The target is an iron transporter from Campylobacterales: MVTLADLKAGESVKIINVKADKDLKQRLGSFGVRKNSIVKVVNHSIAKSTIEIEVATTKIALRAQEAKEIEVEAL

The starting binder is a nanobody of 117 residues: EVQLVESGGGLVQTGGSLRLSCTASGSISNVKFMGWYRQVPGTQYELVAGIFRRGRLFYEDSVKGRFTISRDNAKNTLYLQMNSLKPEDTGMYYCAGDFPGLPSISWGQGTQVTVSS

Folding the sequences together gives this model.
């Protein structure tokens, strides 16, 4: 299963499932991170264990642990 | 940078049709993704229809059968044919594209679609 945490900067994908707990899932949804959203990885910092993504007009940072709960597929 | 310019929005009655156009300042032949988003008042941007690499299409459930996305690579233009329009389709429609070599997704400035009852 490919997750958002597996991607490198410059890659774009479609979200197929957000397995996060209810509170995180609702917060991600409020930023547009939900099934069928297109996201682009802007930066992936291994040292900080963070992934910055662009969703619509918004850039957000996720922890790698959070990104592992977001299943994606190639465009 | 690639600039995107939308046109074709307007006021239309329920049941009517509109055709949106989005012209890119550069080639769209190798885009990773191009699509139409809409922002309905009180909501976030929503992907309405998209064309992915190798011609794979996406439509939001609420527009399937009514909207058709297409493109003309020679004109660097993306289209959205919107038929059987409903008041709930009212919103600002944006063209967006993920062009190779650019750090961010490119966005147009939007075209207003208003569907009256």
């Amino acid at each position: 299963m490919v997750t958002l945490a597996d991607l490198k900067a410059g890659e774009s994908v479609k979200i197929i499932n957000v397995k996060a707990d209810k509170d995180l899932k609702q917060r991600l949804g409020s930023f547009g991170v939900r099934k069928n959203s297109i996201v682009k990885v802007v930066n992936h910092s291994i040292a900080k264990s963070t992934i910055e993504i662009e969703v619509a007009t918004t850039k957000i940072a996720l922890r790698a642990q959070e990104a592992k709960e977001i299943e994606v597929e190639a465009l | 940078e690639v600039q995107l310019v939308e046109s074709g929005g307007g006021l239309v009655q329920t049941g009517g049709s509109l055709r949106l156009s989005c012209t890119a300042s550069g080639s769209i032949s190798n885009v990773k993704f191009m699509g139409w988003y809409r922002q309905v008042p009180g909501t976030q941007y929503e992907l309405v229809a998209g064309i992915f690499r190798r011609g794979r299409l996406f439509y939001e459930d609420s527009v399937k059968g009514r909207f058709t996305i297409s493109r003309d690579n020679a004109k660097n233009t993306l289209y959205l044919q919107m038929n059987s329009l409903k008041p709930e389709d009212t919103g600002m429609y944006y063209c967006a594209g993920d062009f190779p070599g650019l750090p961010s997704i490119s966005w147009g400035q939007g075209t207003q679609v208003t569907v009256s009852s």

The site lies mostly on the target's strands, where hydrophobic I38, V39 and V42 sit among charged K14, K40, E54, K59 and E73, with A56, T57 and L75 in loops. Numbering runs sequentially along each chain, without an antibody scheme. Every structure and binding effect here is a model prediction, and experiments might disagree. We begin with a design that has no reliable pose, and compare each candidate with the parent, the best design so far.

We start in the binder's CDR3 with S104E, and the prediction is essentially unchanged. Neither serine nor glutamate gives a settled pose, so we have no contacts to compare, and the parent stays.

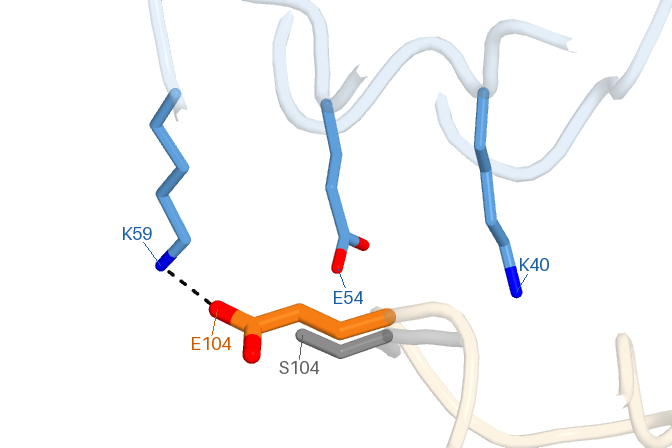
S104E near target K40, E54 and K59, with the old side chain gray, the new one orange and target residues blue. Only one of the repeated predictions is pictured each time, with dashes for its possible hydrogen bonds; the text follows the consensus of the predictions, so the two can differ.

At the same position, S104F brings a predicted gain. The binder now has a defined pose, with F104 against target V42, E54 and K59. The ring probably covers the valine and the carbon stretches of the charged side chains, as serine and glutamate cannot. This becomes the parent.

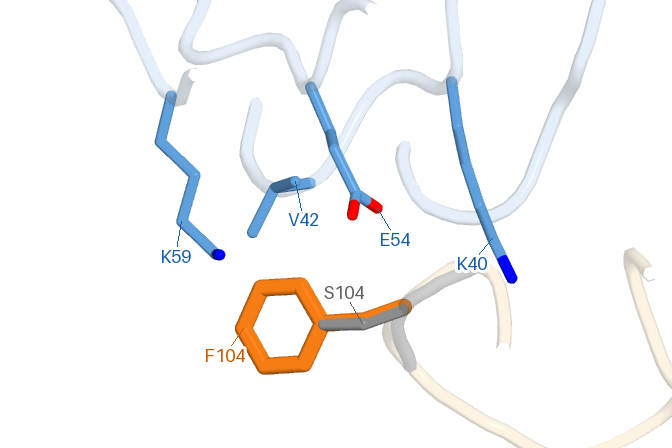
S104F beside target K40, V42, E54 and K59.

In CDR1, K32V and F33M together give a predicted gain. The lysine's hydrogen bond to the target's G10 backbone gives way to a valine grazing S12 and L75, while methionine takes over the phenylalanine's packing on target I38. These contacts don't explain the gain, and neither change can claim it alone. We carry both forward.

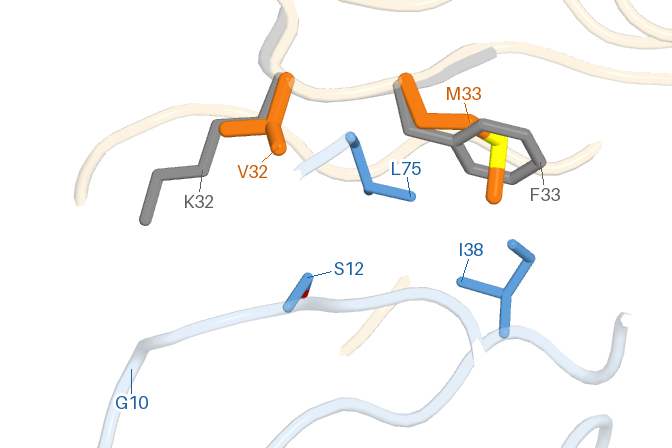
K32V and F33M with target G10, S12, I38 and L75.

Combining R56F and F58W in CDR2 with F99P in CDR3 produces a large predicted loss, and the pose becomes uncertain. In the parent, R56 forms a salt bridge with target E73 despite nearby K14, F58 rests on target N36, and F99 brushes target K40. Removing the salt bridge may contribute, but we can't separate the changes.

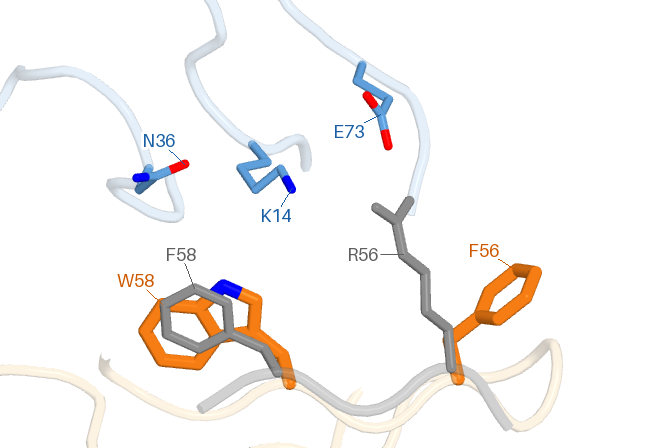
R56F and F58W near target K14, N36 and E73.

With F104Y, the prediction holds about level. Tyrosine meets the same target residues, V42, E54 and K59, and binder R56 adds a hydrogen bond to the target's A74 backbone. The ring seems to matter more than the hydroxyl, and we keep phenylalanine.

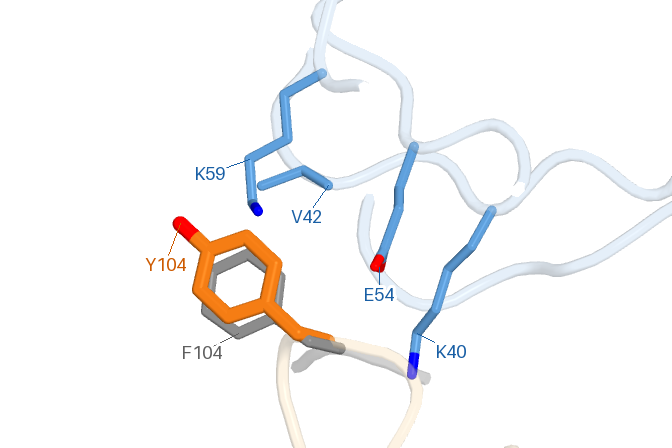
F104Y beside target K40, V42, E54 and K59.

F99K, on its own, causes a large predicted loss. The phenylalanine only brushes target K40, yet lysine leaves no dependable pose. Perhaps the ring supports the shape of CDR3, or a positive charge is unwelcome near K40.

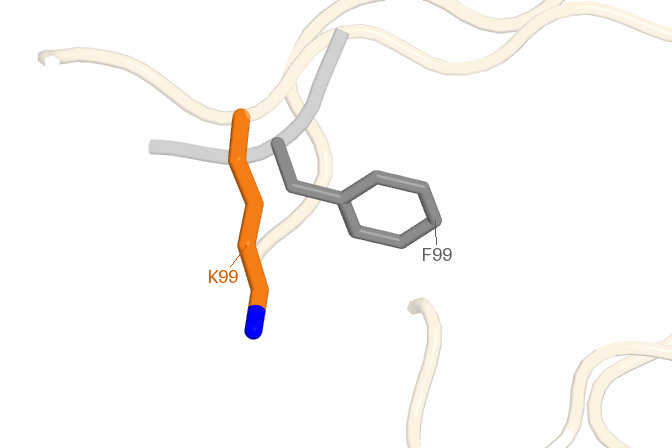
F99K, with no target residue close enough to draw.

For F52I in CDR2, the result is a large predicted loss. The parent's ring lies against target I38 and L75, and with isoleucine the binder can't be placed reliably. Both residues are hydrophobic, so shape may be the issue, since isoleucine branches close to the backbone.

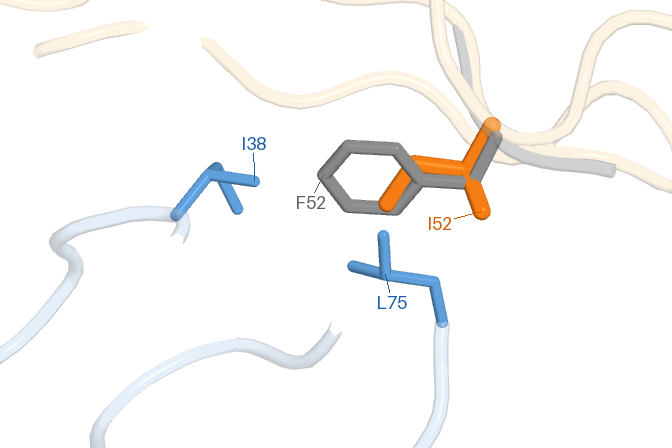
F52I beside target I38 and L75.

The next candidate carries F58L, D98S and I105K, and shows a large predicted loss with no clear pose. Besides F58's contact with target N36, it disturbs two CDR3 positions. D98 hydrogen-bonds to target S12 and pairs with K40, while I105 packs against target K40 and E54 and bonds to E54 through its backbone. Removing an acid and adding a base beside K40 plausibly makes a poor charge match.

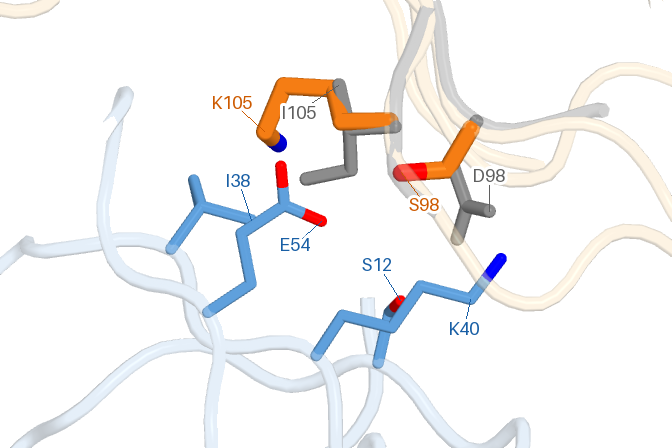
D98S and I105K laid onto the parent's pose, with target S12, I38, K40 and E54.

R54H, P103S and F104D together also give a large predicted loss, leaving the pose unresolved. In the parent, R54 has no stable contact and P103 just reaches target K40. That makes F104D the likeliest suspect, as it replaces the ring on target V42 with an acid near E54, though it isn't tested alone.

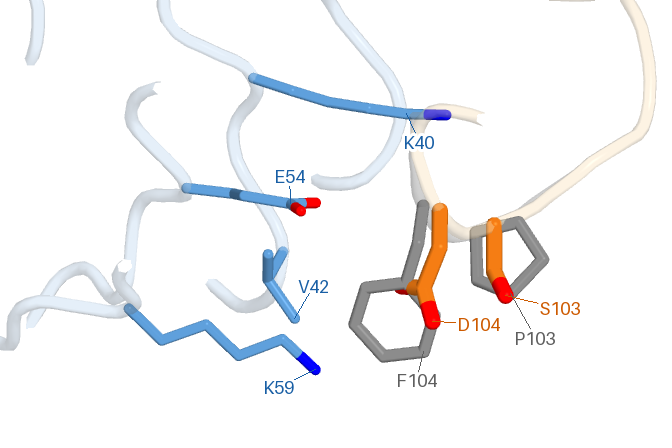
P103S and F104D near target K40, V42, E54 and K59.

Now take I105R: a large predicted loss. Isoleucine's packing on target K40 and E54 gives way to no trustworthy pose. Arginine could in principle pair with E54, but this spot appears to prefer a nonpolar side chain.

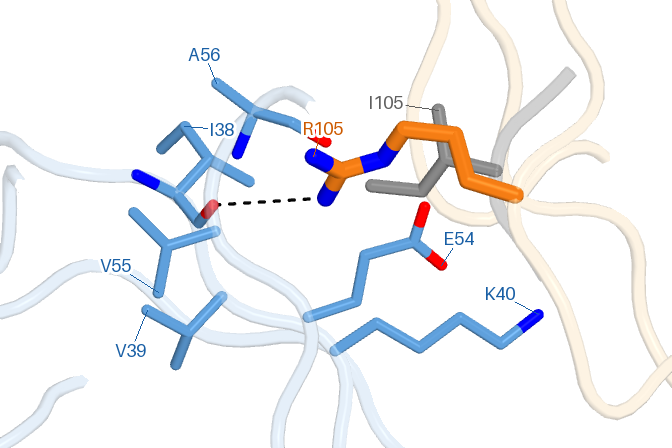
I105R among target I38, V39, K40, E54, V55 and A56.

Pairing F52M with I105P leads to a large predicted loss, again without a settled pose. Proline lacks the amide hydrogen that I105 may donate to target E54, and methionine replaces the ring on target I38 and L75. Either could be responsible. Our parent still carries just S104F, K32V and F33M.

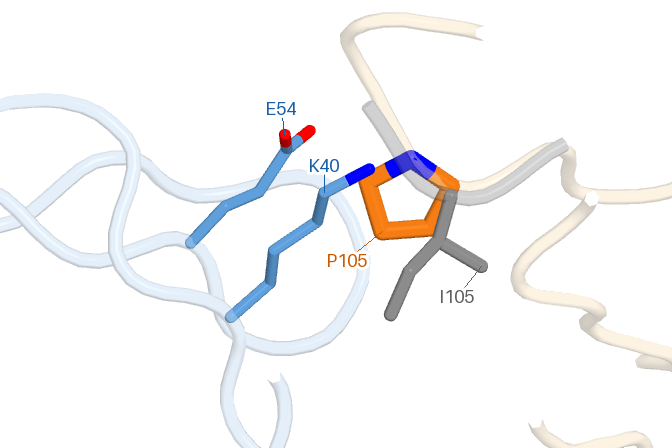
I105P beside target K40 and E54.

F58Q with I105F yields a predicted gain. Where F58 leaned on target N36, glutamine hydrogen-bonds to that residue's backbone and to K14. F105 keeps isoleucine's contacts and extends onto target I38 and V39. In the framework, Y37 reaches target A56, Q44 reaches target S30 and W107 bonds to target E54, while L47 leaves target I38. Polar pairing and broader packing may both help, and we keep both changes.

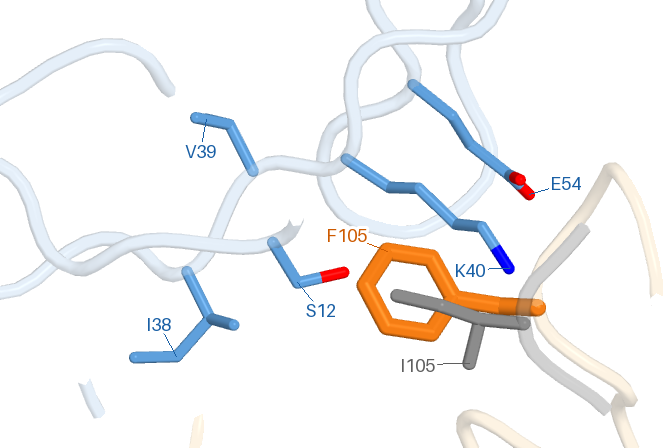
I105F among target S12, I38, V39, K40 and E54.

From M33F, F52L and R53A we get a predicted gain. The restored F33 packs against target I38, which methionine by now only skims. L52 holds target L75 but gives up I38, and A53 lightly touches L75 where arginine had no lasting contact. Binder Q44 loses its bond to target G29 and its packing on S30, and binder R54 its bond to L75. Positions 33 and 52 may now share the hydrophobic patch more comfortably. All three changes enter the parent.

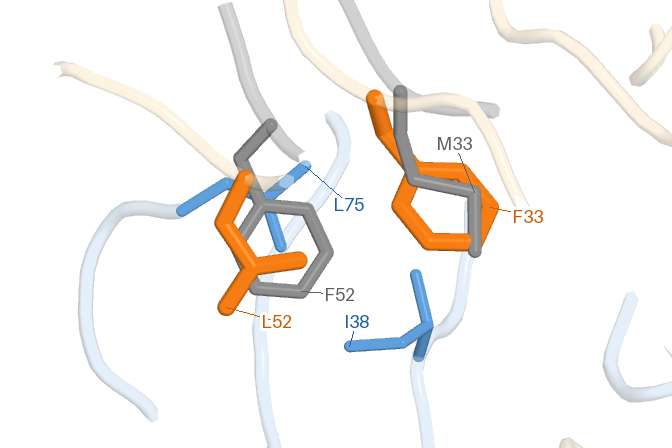
M33F and F52L beside target I38 and L75.

L52E comes out as a predicted loss. Glutamate keeps the contact with target L75 and adds a salt bridge to K14, while binder F33, R54 and F105 all gain packing. The contacts alone would suggest the opposite result, so the cost may lie in partly burying a charge. Leucine stays.

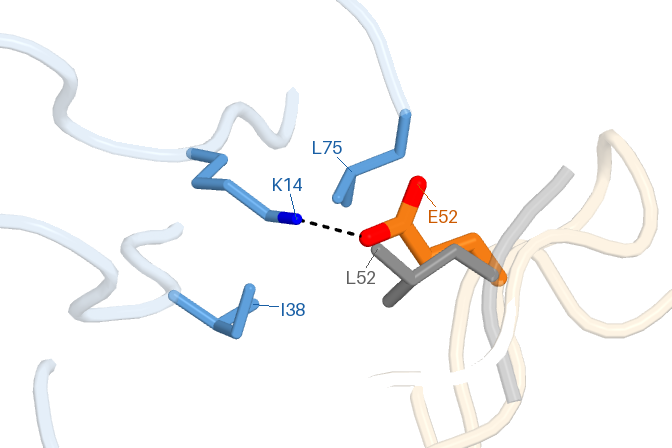
L52E with target K14, I38 and L75.

In CDR3, P103G gives a predicted loss. Both residues only graze target K40 and V42, so contacts don't distinguish them. Proline, which we retain, may stiffen the loop next to F104.

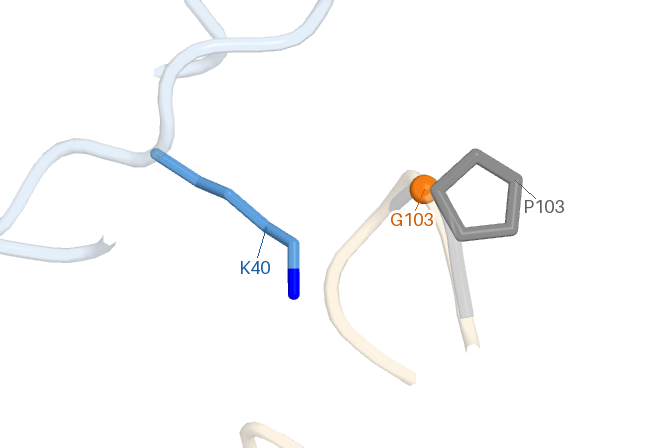
P103G near target K40.

With F33G we see a large predicted loss. The packing on target I38 disappears, as does binder Q44's hydrogen bond to target R34. Phenylalanine and methionine have both served here, suggesting that the position needs hydrophobic bulk.

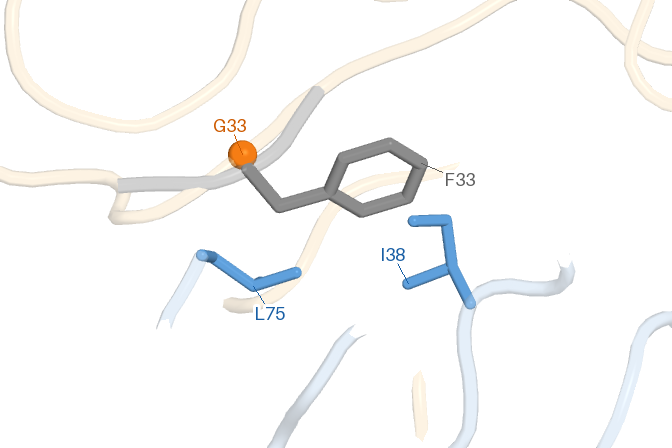
F33G near target I38 and L75.

F104W and F105W together result in a large predicted loss. The tryptophans keep the old contacts, W104 adds target E54, and W105 adds target I38 and a hydrogen bond to S12. Binder Q44, A53 and D98 gain contacts too. None of this explains the loss, although one or both rings may be too large to fit without strain. The parent stands.

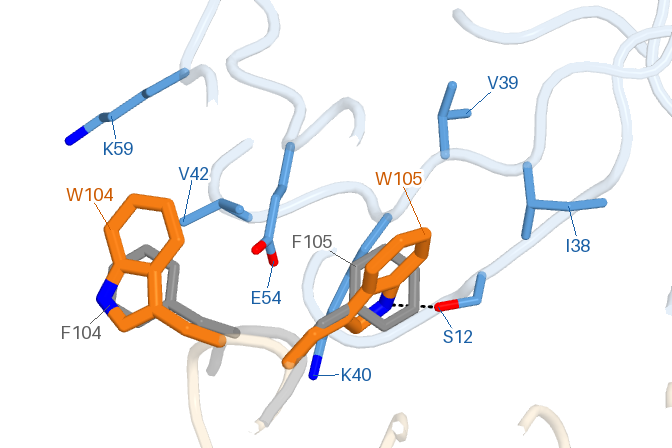
F104W and F105W with target S12, I38, V39, K40, V42, E54 and K59.

The best design therefore carries K32V, F52L, R53A, F58Q, S104F and I105F, with position 33 back at phenylalanine. It represents a large predicted gain over the start, and its interface is modelled with moderate confidence.

Its sequence is: EVQLVESGGGLVQTGGSLRLSCTASGSISNVVFMGWYRQVPGTQYELVAGILARGRLQYEDSVKGRFTISRDNAKNTLYLQMNSLKPEDTGMYYCAGDFPGLPFFSWGQGTQVTVSS

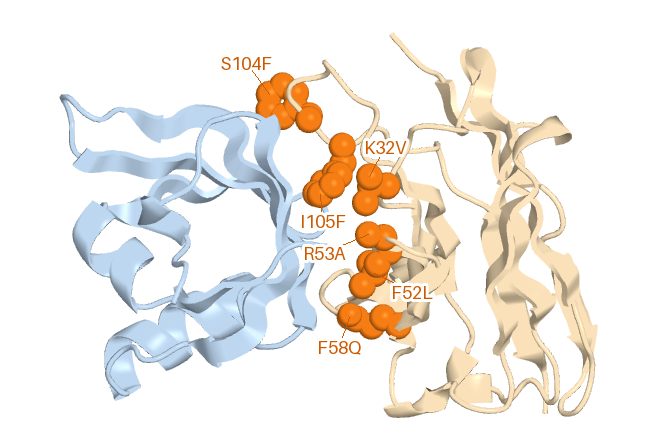
The final complex, with the target pale blue, the binder pale orange and side chains that differ from the start as orange spheres.

So what does this target want? The predictions favor aromatic rings of moderate size in CDR3: phenylalanine or tyrosine at 104 against target V42 and K59, and phenylalanine at 105 over target V39, K40 and E54, with its backbone free to bond to E54. They also favor a substantial hydrophobic residue at 33 on target I38, and leucine or phenylalanine at 52 on target L75. Binder F99 and P103 seem worth keeping despite their slight contact.

Around that core, the favored design pairs binder D98 with target K40 and S12, binder R56 with target E73, and binder Q58 with target K14 and N36, though none was tested alone. Its L102 backbone bonds to target K40, its framework Y37, Y45 and W107 cover target A56 and T57, and its Q44 bonds to target S30 and R34. The predictions argue against charge at 52, 104 or 105, lysine at 99, isoleucine at 52, glycine at 33 or 103, paired tryptophans at 104 and 105, and probably proline at 105. Here they reward suitable shape and chemistry more consistently than added contacts.